# A nanobody against an AraC effector-binding domain

The target is a bacterial protein containing an AraC effector-binding domain. The binder, a 122-residue nanobody, is modelled against a helical surface and a neighbouring loop. Every structure and binding outcome here is a computational prediction, not a measurement.

Target sequence: MVQVALETVTPQVLAAVTDRVQIKDIPTAWEPALYQVKAFLAERTDLGGEGRQVFVYHHPTQRDQPMEIDFGIEVPKPFEPAGAVKCVSTPEGRVASATHIGSLKTLPQTHMAIHQWCAANGHGIGGFSWETYEWGDGPDPIKTEVRYLLR

Starting nanobody: QVQLQESGGGLVQAGDSLRLSCTTSGSLRAFSKVGWFRQAPGEEREFGASITSRGKTNYADSVKGRFTISRDNAKNTVYLQMNSLKAEDTAVYYCAAALFPSSYSDSSFYYWGQGTQVTVSS

This is the structural model for those sequences.
């Protein structure tokens, strides 16, 4: 059962490759973007290379338009862009958040729970959402933090 | 485009050893996990072994103690040392890689080699 919480967040710096994709194409679009980021970080040991994967979704104004997505990895500090890899930040402010535990196939249910919670509690969504992935270790399930920026 | 290339397969007798190699065209360090899967004729592909970028290894019970996975970042290569081979080890062996640490299922590995045949005769 997904519990939705209100929290206030600060920005997190990401190394990211940005693309505009239809939601149905995300399963094939993420790989070339993240490979470029991982290859960049493999050569930049000053940036850690062990940050969490973060996808930042910039919501379109119309539902059939493609979504702009930052396919990113957390880094401890700003850096100068290189090739397609740029330095971006997650939004700051009030968010509705939930932790998704388990299969990414059911991740849309967590997104829906947040939308329903926002409607029930009178919150408008502010045009951004992002997912932070915490991969499991052995039997531990994958955890995905889902955040929606509020107006 | 990153490519994975397996080598070292062949025909051997039961009790023999083989070493498989998997070389990546990109930086091996970009992958959080690299592993070996195998598929016997008419069977589903099954997990064999994996190694993380930090060196943590994991093995299927059927190969534990007989197979050893290792990596050489400088050569962009992952090895599978297979000792005490049995007829049951006969399969096509696939190298696979993942950008992030994920479960051992083959659905979490995005990069795959074309496979190398290992045949163990009695």
């Amino acid at each position: 059962m997904v519990q939705v919480a209100l929290e206030t967040v600060t920005p997190q710096v990401l190394a990211a490759v940005t693309d505009r994709v239809q939601i149905k194409d995300i399963p094939t679009a993420w790989e070339p973007a993240l490979y470029q980021v991982k290859a960049f970080l493999a050569e930049r040991t000053d940036l850690g290379g062990e940050g969490r994967q973060v996808f930042v979704y910039h919501h379109p104004t119309q539902r059939d338009q493609p979504m702009e997505i930052d396919f990113g990895i957390e880094v401890p500090k700003p850096f100068e862009p290189a090739g397609a890899v740029k330095c971006v930040s997650t939004p700051e402010g009030r968010v509705a958040s939930a932790t998704h535990i388990g299969s990414l196939k059911t991740l849309p249910q967590t997104h829906m729970a947040i939308h329903q919670w926002c409607a029930a509690n009178g919150h408008g969504i502010g045009g951004f959402s992002w997912e932070t992935y915490e991969w499991g270790d052995g039997p531990d399930p994958i955890k995905t933090e889902v955040r929606y920026l509020l107006r | 485009q990153v490519q994975l290339q397996e080598s070292g397969g062949g025909l051997v007798q039961a009790g023999d050893s083989l070493r498989l190699s998997c070389t990546t065209s990109g930086s091996l360090r970009a992958f959080s996990k690299v592993g070996w899967f195998r598929q016997a004729p008419g069977e589903e592909r099954e997990f064999g072994a994996s190694i993380t970028s930090r060196g943590k290894t994991n093995y299927a019970d059927s190969v534990k103690g007989r197979f050893t996975i290792s990596r050489d970042n400088a050569k962009n290569t992952v090895y599978l040392q297979m000792n005490s081979l049995k007829a049951e080890d006969t399969a096509v062996y696939y190298c696979a890689a993942a950008l992030f640490p994920s479960s051992y299922s083959d659905s979490s590995f995005y990069y795959w080699g074309q496979g190398t045949q290992v045949t163990v005769s009695s």

The target's helix presents W30, E31, L34, Y35 and K38, while the loop offers W135 and D137. Numbering is sequential along each chain, with no antibody scheme. Each step makes substitutions in the parent, the best nanobody so far, and is compared with it.

## CDR3 and CDR1 along the helix

What do F100Y and Y110N do together? In CDR3, F100 lies against target L34, K38, Q53 and W135, and Y110 against target W30 and E31.

Prediction: The pair is deleterious, and no reliable binding pose emerges. The hydroxyl added at 100 may fit poorly among partly nonpolar neighbours, but either substitution could be responsible.

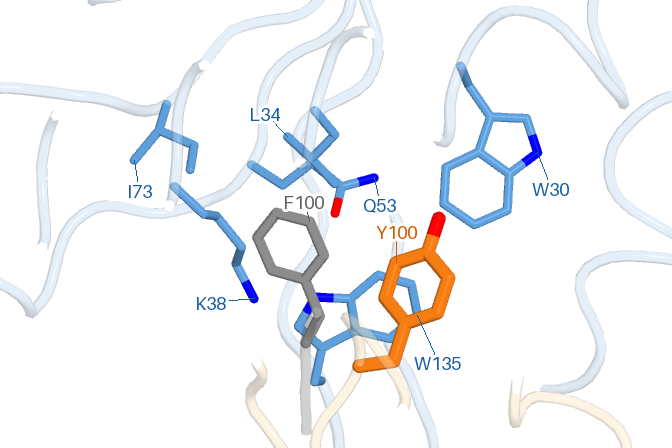
F100Y near target L34, K38, Q53 and W135, with the old side chain gray, the new one orange and target residues blue, as in all close-ups. Throughout, dashed lines are the polar contacts of just the one model drawn; some don't hold up in repeat predictions, and the text doesn't count them.

How does F100Y fare with L99I and Y110H? L99, also in CDR3, touches target E31, L34 and Y35, and its backbone hydrogen-bonds to target K38.

Prediction: Affinity is lower, with the binder's placement uncertain. Isoleucine branches closer to the backbone than leucine and might disturb that bond, though its effect is not isolated.

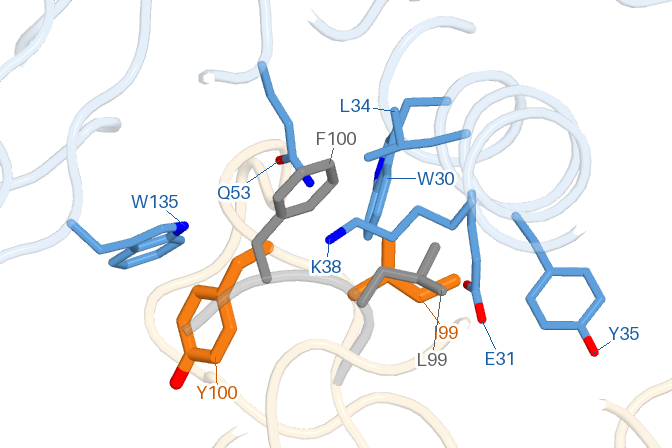
L99I and F100Y beside target L34, Y35, K38 and W135.

What about F31G with Y111S? F31 in CDR1 rests on target Y35, while Y111 in CDR3 both contacts and hydrogen-bonds to target E31.

Prediction: This combination is deleterious and yields no trustworthy complex. Glycine has no side chain to pack, and serine is probably too short to replace tyrosine's hydrogen bond.

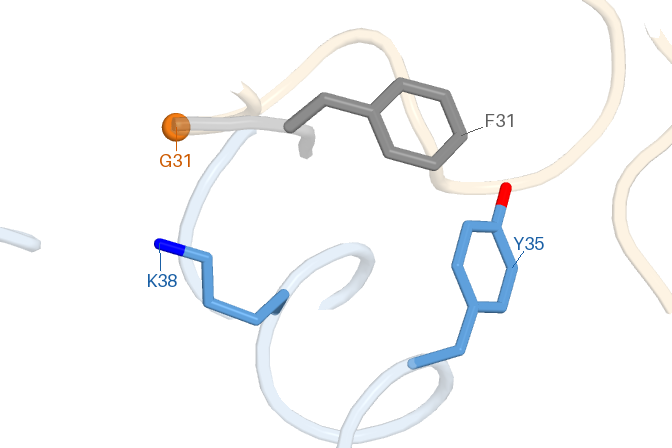
F31G near target Y35 and K38, with the variant overlaid on the parent's pose.

Does Y110W suit the spot where tyrosine meets target W30 and E31?

Prediction: Affinity falls, and the model cannot settle on a pose. Tryptophan's larger ring system may be hard to accommodate here.

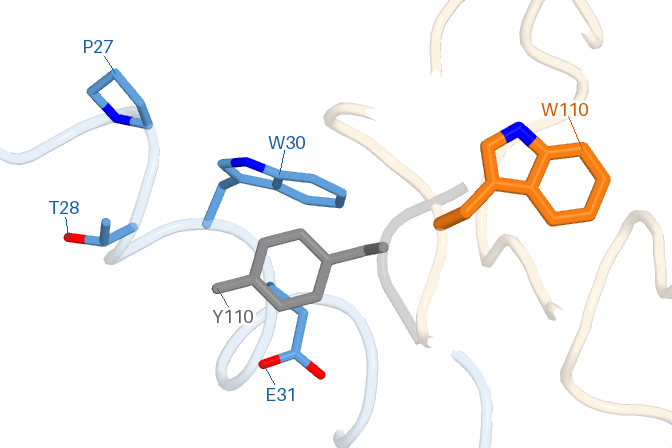
Y110W near target W30 and E31, with the variant superimposed on the parent's pose.

## CDR1 beside target Y35

What happens with F31V alone, which replaces the ring touching target Y35 with a small branched side chain?

Prediction: Affinity is lower, and no dependable pose is found. Valine is still hydrophobic, so the position probably needs phenylalanine's reach or flat face.

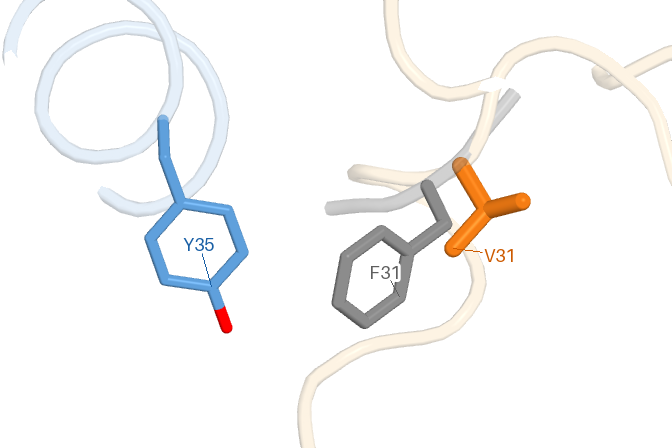
F31V next to target Y35.

And A30V, one position earlier, where alanine touches target Y35 and K38?

Prediction: The substitution is beneficial, and this variant becomes the parent. V30 keeps those contacts and also reaches target A39. Its extra methyl groups likely fill spare room against the helix.

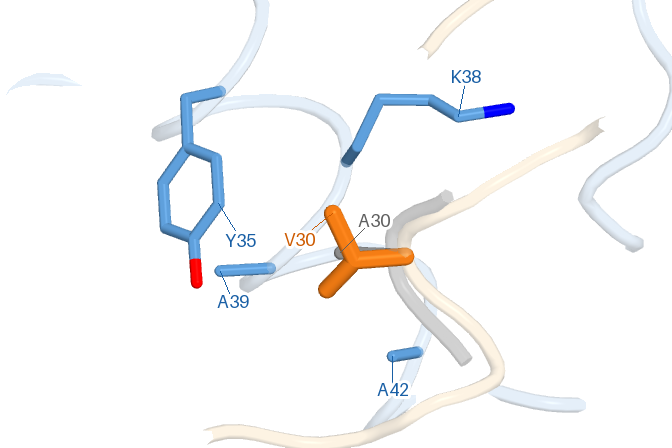
A30V alongside target Y35, K38, A39 and A42.

## CDR2 and the helix-facing residues

How do S53K, L99W and Y110K act together? S53 in CDR2 grazes target E50. L99 now contacts target L34 and Y35 and keeps its backbone bond to K38, while Y110 remains on target W30 and E31.

Prediction: Affinity drops, with no convincing placement of the nanobody. Lysines near target glutamates look attractive on paper, but any benefit may be outweighed by tryptophan's bulk at 99.

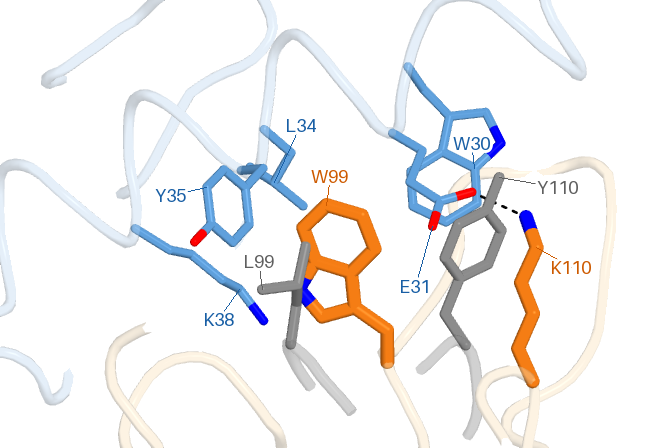
L99W and Y110K facing target W30, E31, L34 and Y35.

What follows from K56D with L99M? K56 in CDR2 forms a salt bridge with target D137, and L99 sits on the helix as before.

Prediction: These substitutions are deleterious and leave the pose unresolved. Aspartate at 56 would turn attraction into repulsion, a plausible cause, although methionine may contribute.

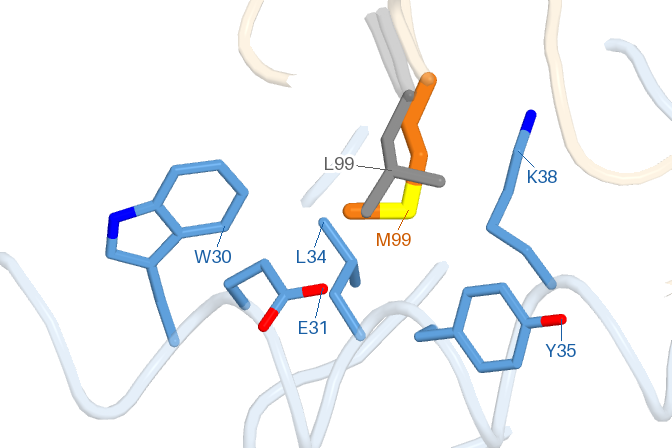
L99M near target L34, Y35 and K38.

Can F31M, F100T and Y111F stand in for the original aromatics? F31 touches target Y35, F100 now meets target L34, Q53, I73 and W135, and Y111 hydrogen-bonds to target E31.

Prediction: Affinity is far lower, and no credible pose remains. Phenylalanine lacks Y111's hydroxyl, and the other two substitutions remove rings, so several losses may add up.

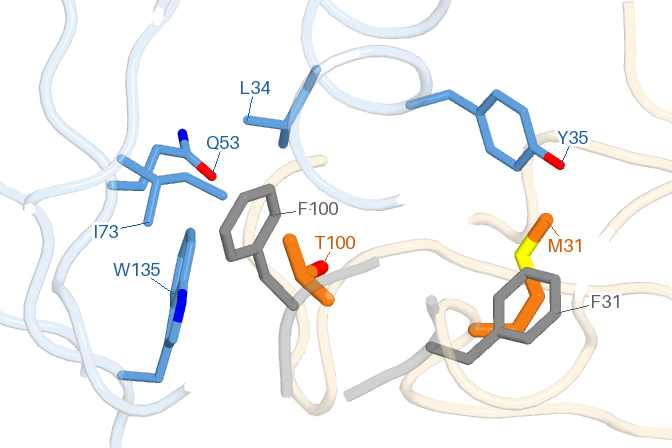
F100T and F31M among target L34, Y35, Q53, I73 and W135.

## CDR3 around target W135

What do F100N and S103G bring? F100 spans target L34, Q53, I73 and W135, while S103, further along CDR3, touches target G136.

Prediction: Affinity is higher, and both substitutions carry forward. N100 retains only the W135 contact, and G103 has no stable partner. However, binder L99 gains packing against target K38, and binder S102 against target W135 and I142. A smaller side chain and a flexible glycine may let CDR3 settle differently, but neither can take the credit alone.

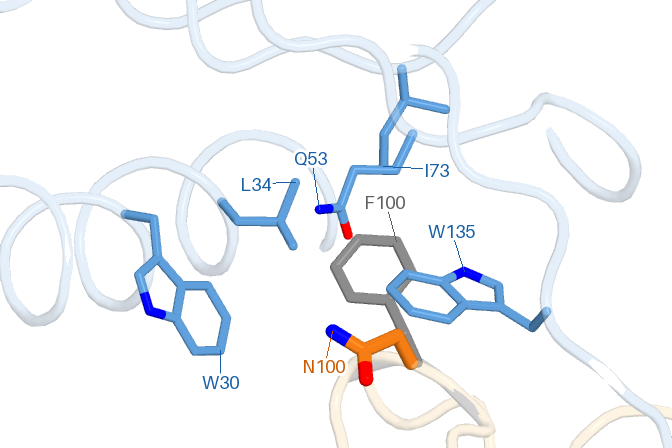
F100N near target L34, Q53, I73 and W135.

How about N58Y, P101I and Y110Q? N58 in CDR2 has no persistent contact, P101 in CDR3 touches target W135, and Y110 lies on target W30 and E31.

Prediction: The set is beneficial and gives the new parent. Y58 just brushes target P139, while I101 and Q110 keep their predecessors' partners. These contacts do little to explain the gain, though they show that position 110 need not be aromatic.

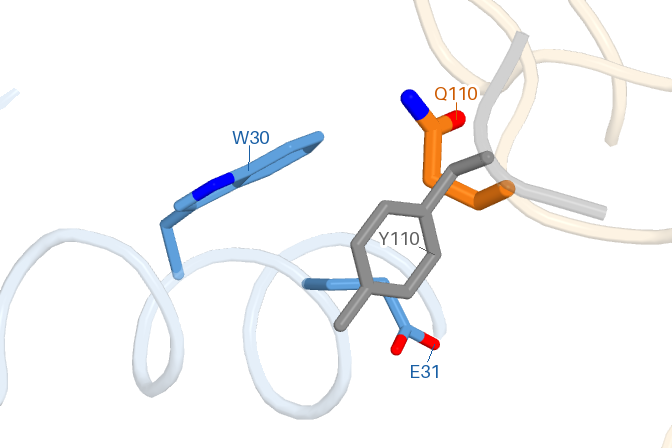
Y110Q beside target W30 and E31.

What is the effect of S102P, where serine now touches only target W135?

Prediction: Affinity is lower. P102 contacts target W135 and I142, but the pose shifts. Binder S32 loses its hydrogen bond to target K38, and binder Y104 loses its bond to the backbone of target G138. Proline's constrained backbone probably moves the loop out of register.

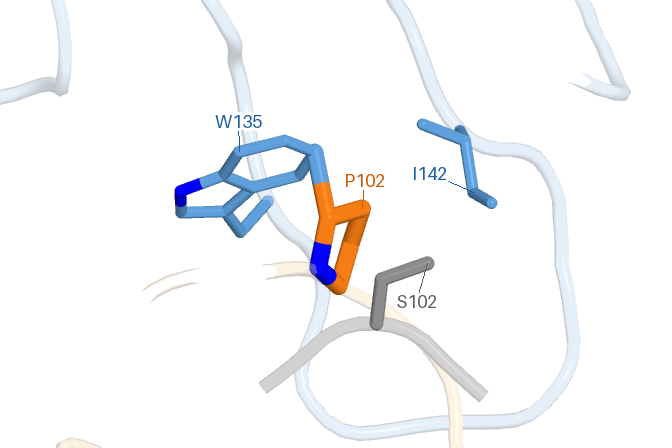
S102P with target W135 and I142.

Does S102Q behave differently at the same contact with target W135?

Prediction: The substitution is neutral, so the parent keeps serine. Q102 also reaches target I142. That contact alone apparently adds little, and the comparison suggests that proline's penalty comes from geometry more than size.

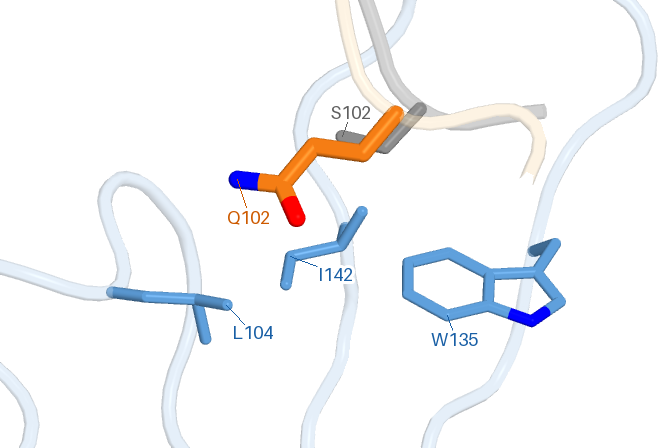
S102Q near target W135 and I142.

What does N100P do where asparagine meets target W135?

Prediction: It is strongly deleterious, with no pose that can be trusted. Proline removes the backbone NH and restricts the loop right beside L99, possibly disrupting that residue's backbone bond to target K38.

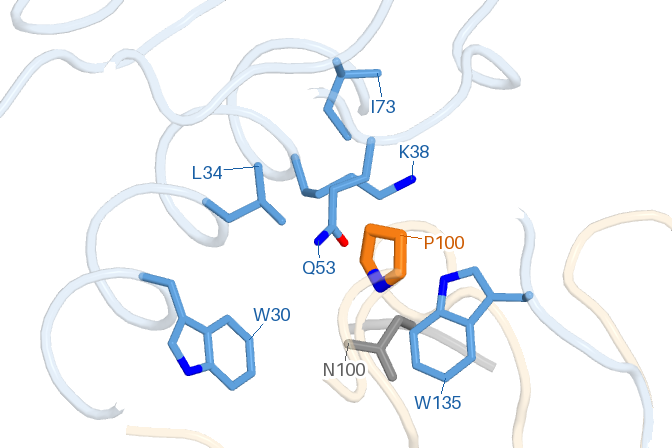
N100P near target L34, K38 and W135.

## CDR1 and CDR3 between helix and loop

How does F31G fare by itself in this parent, where F31 still rests on target Y35?

Prediction: Affinity is much lower. The nanobody adopts a different pose, with G31 only skimming target K38 and W135. Together with the valine result, this suggests that the ring helps hold the binder's orientation.

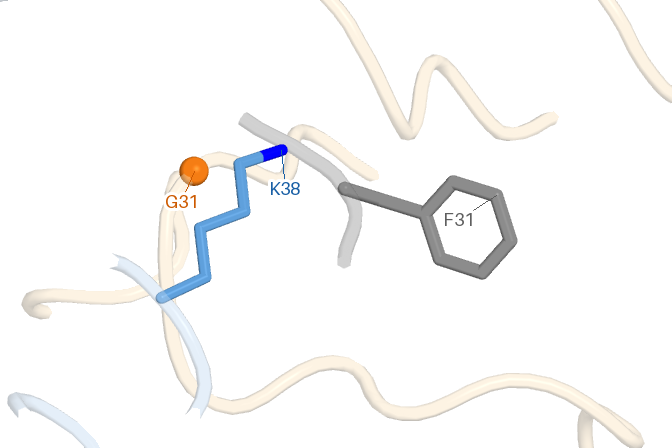
F31G near target K38, with the parent overlaid on the variant's pose.

What comes of L99F, I101N and S102P together? L99 now touches target W30, E31, L34 and Y35 and retains its backbone bond to K38. I101 and S102 both contact target W135.

Prediction: Affinity falls sharply, and the complex has no well-defined pose. S102P is already unfavorable alone, and crowding at 99 or lost hydrophobic surface at 101 may deepen the loss.

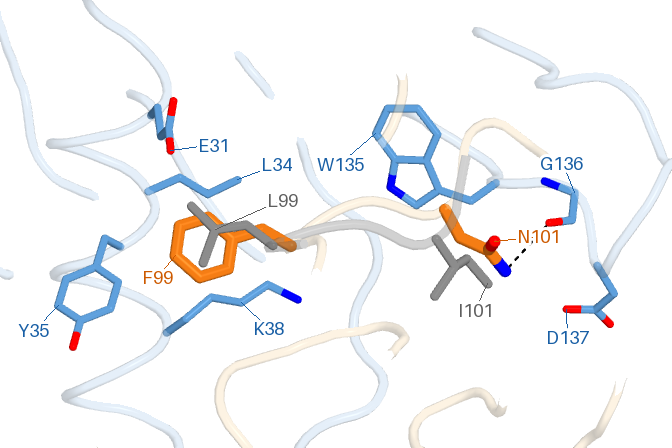
L99F and I101N near target L34, Y35, K38 and W135.

## What this target wants

The best design carries A30V, N58Y, F100N, P101I, S103G and Y110Q. Its predicted affinity is far higher than that of the starting nanobody, with moderate confidence in the modelled interface.

Final nanobody: QVQLQESGGGLVQAGDSLRLSCTTSGSLRVFSKVGWFRQAPGEEREFGASITSRGKTYYADSVKGRFTISRDNAKNTVYLQMNSLKAEDTAVYYCAAALNISGYSDSSFQYWGQGTQVTVSS

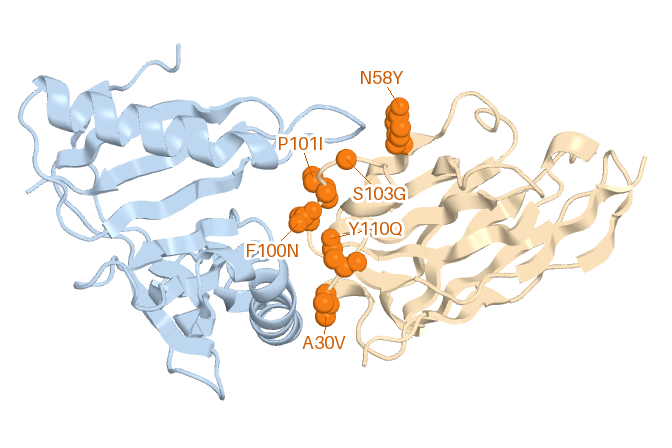
The whole final complex, with the target pale blue, the binder pale orange and side chains that differ from the start as orange spheres.

On the helix, the predictions favor hydrophobic side chains of the right size. Binder V30 covers target Y35, K38 and A39, and binder F31 supplies a ring against target Y35. Leucine looks safest at 99, although its replacements appear only in combinations. Polar contacts accompany this packing: binder S32 and the L99 backbone bond to target K38, and binder Y111 to target E31. Glutamine serves at 110.

On the loop, the favored design places N100, I101 and S102 against target W135. Binder Y104 bonds to the backbone of target G138, and binder K56 offers a positive charge to target D137.

The predictions argue against shrinking F31, putting tryptophan at 110, or placing proline at 100 or 102. Less directly, they discourage bulky aromatics at 99, an acid at 56 and removing Y111's hydroxyl. Extra contacts seem worthwhile only when the existing pose and its hydrogen bonds survive.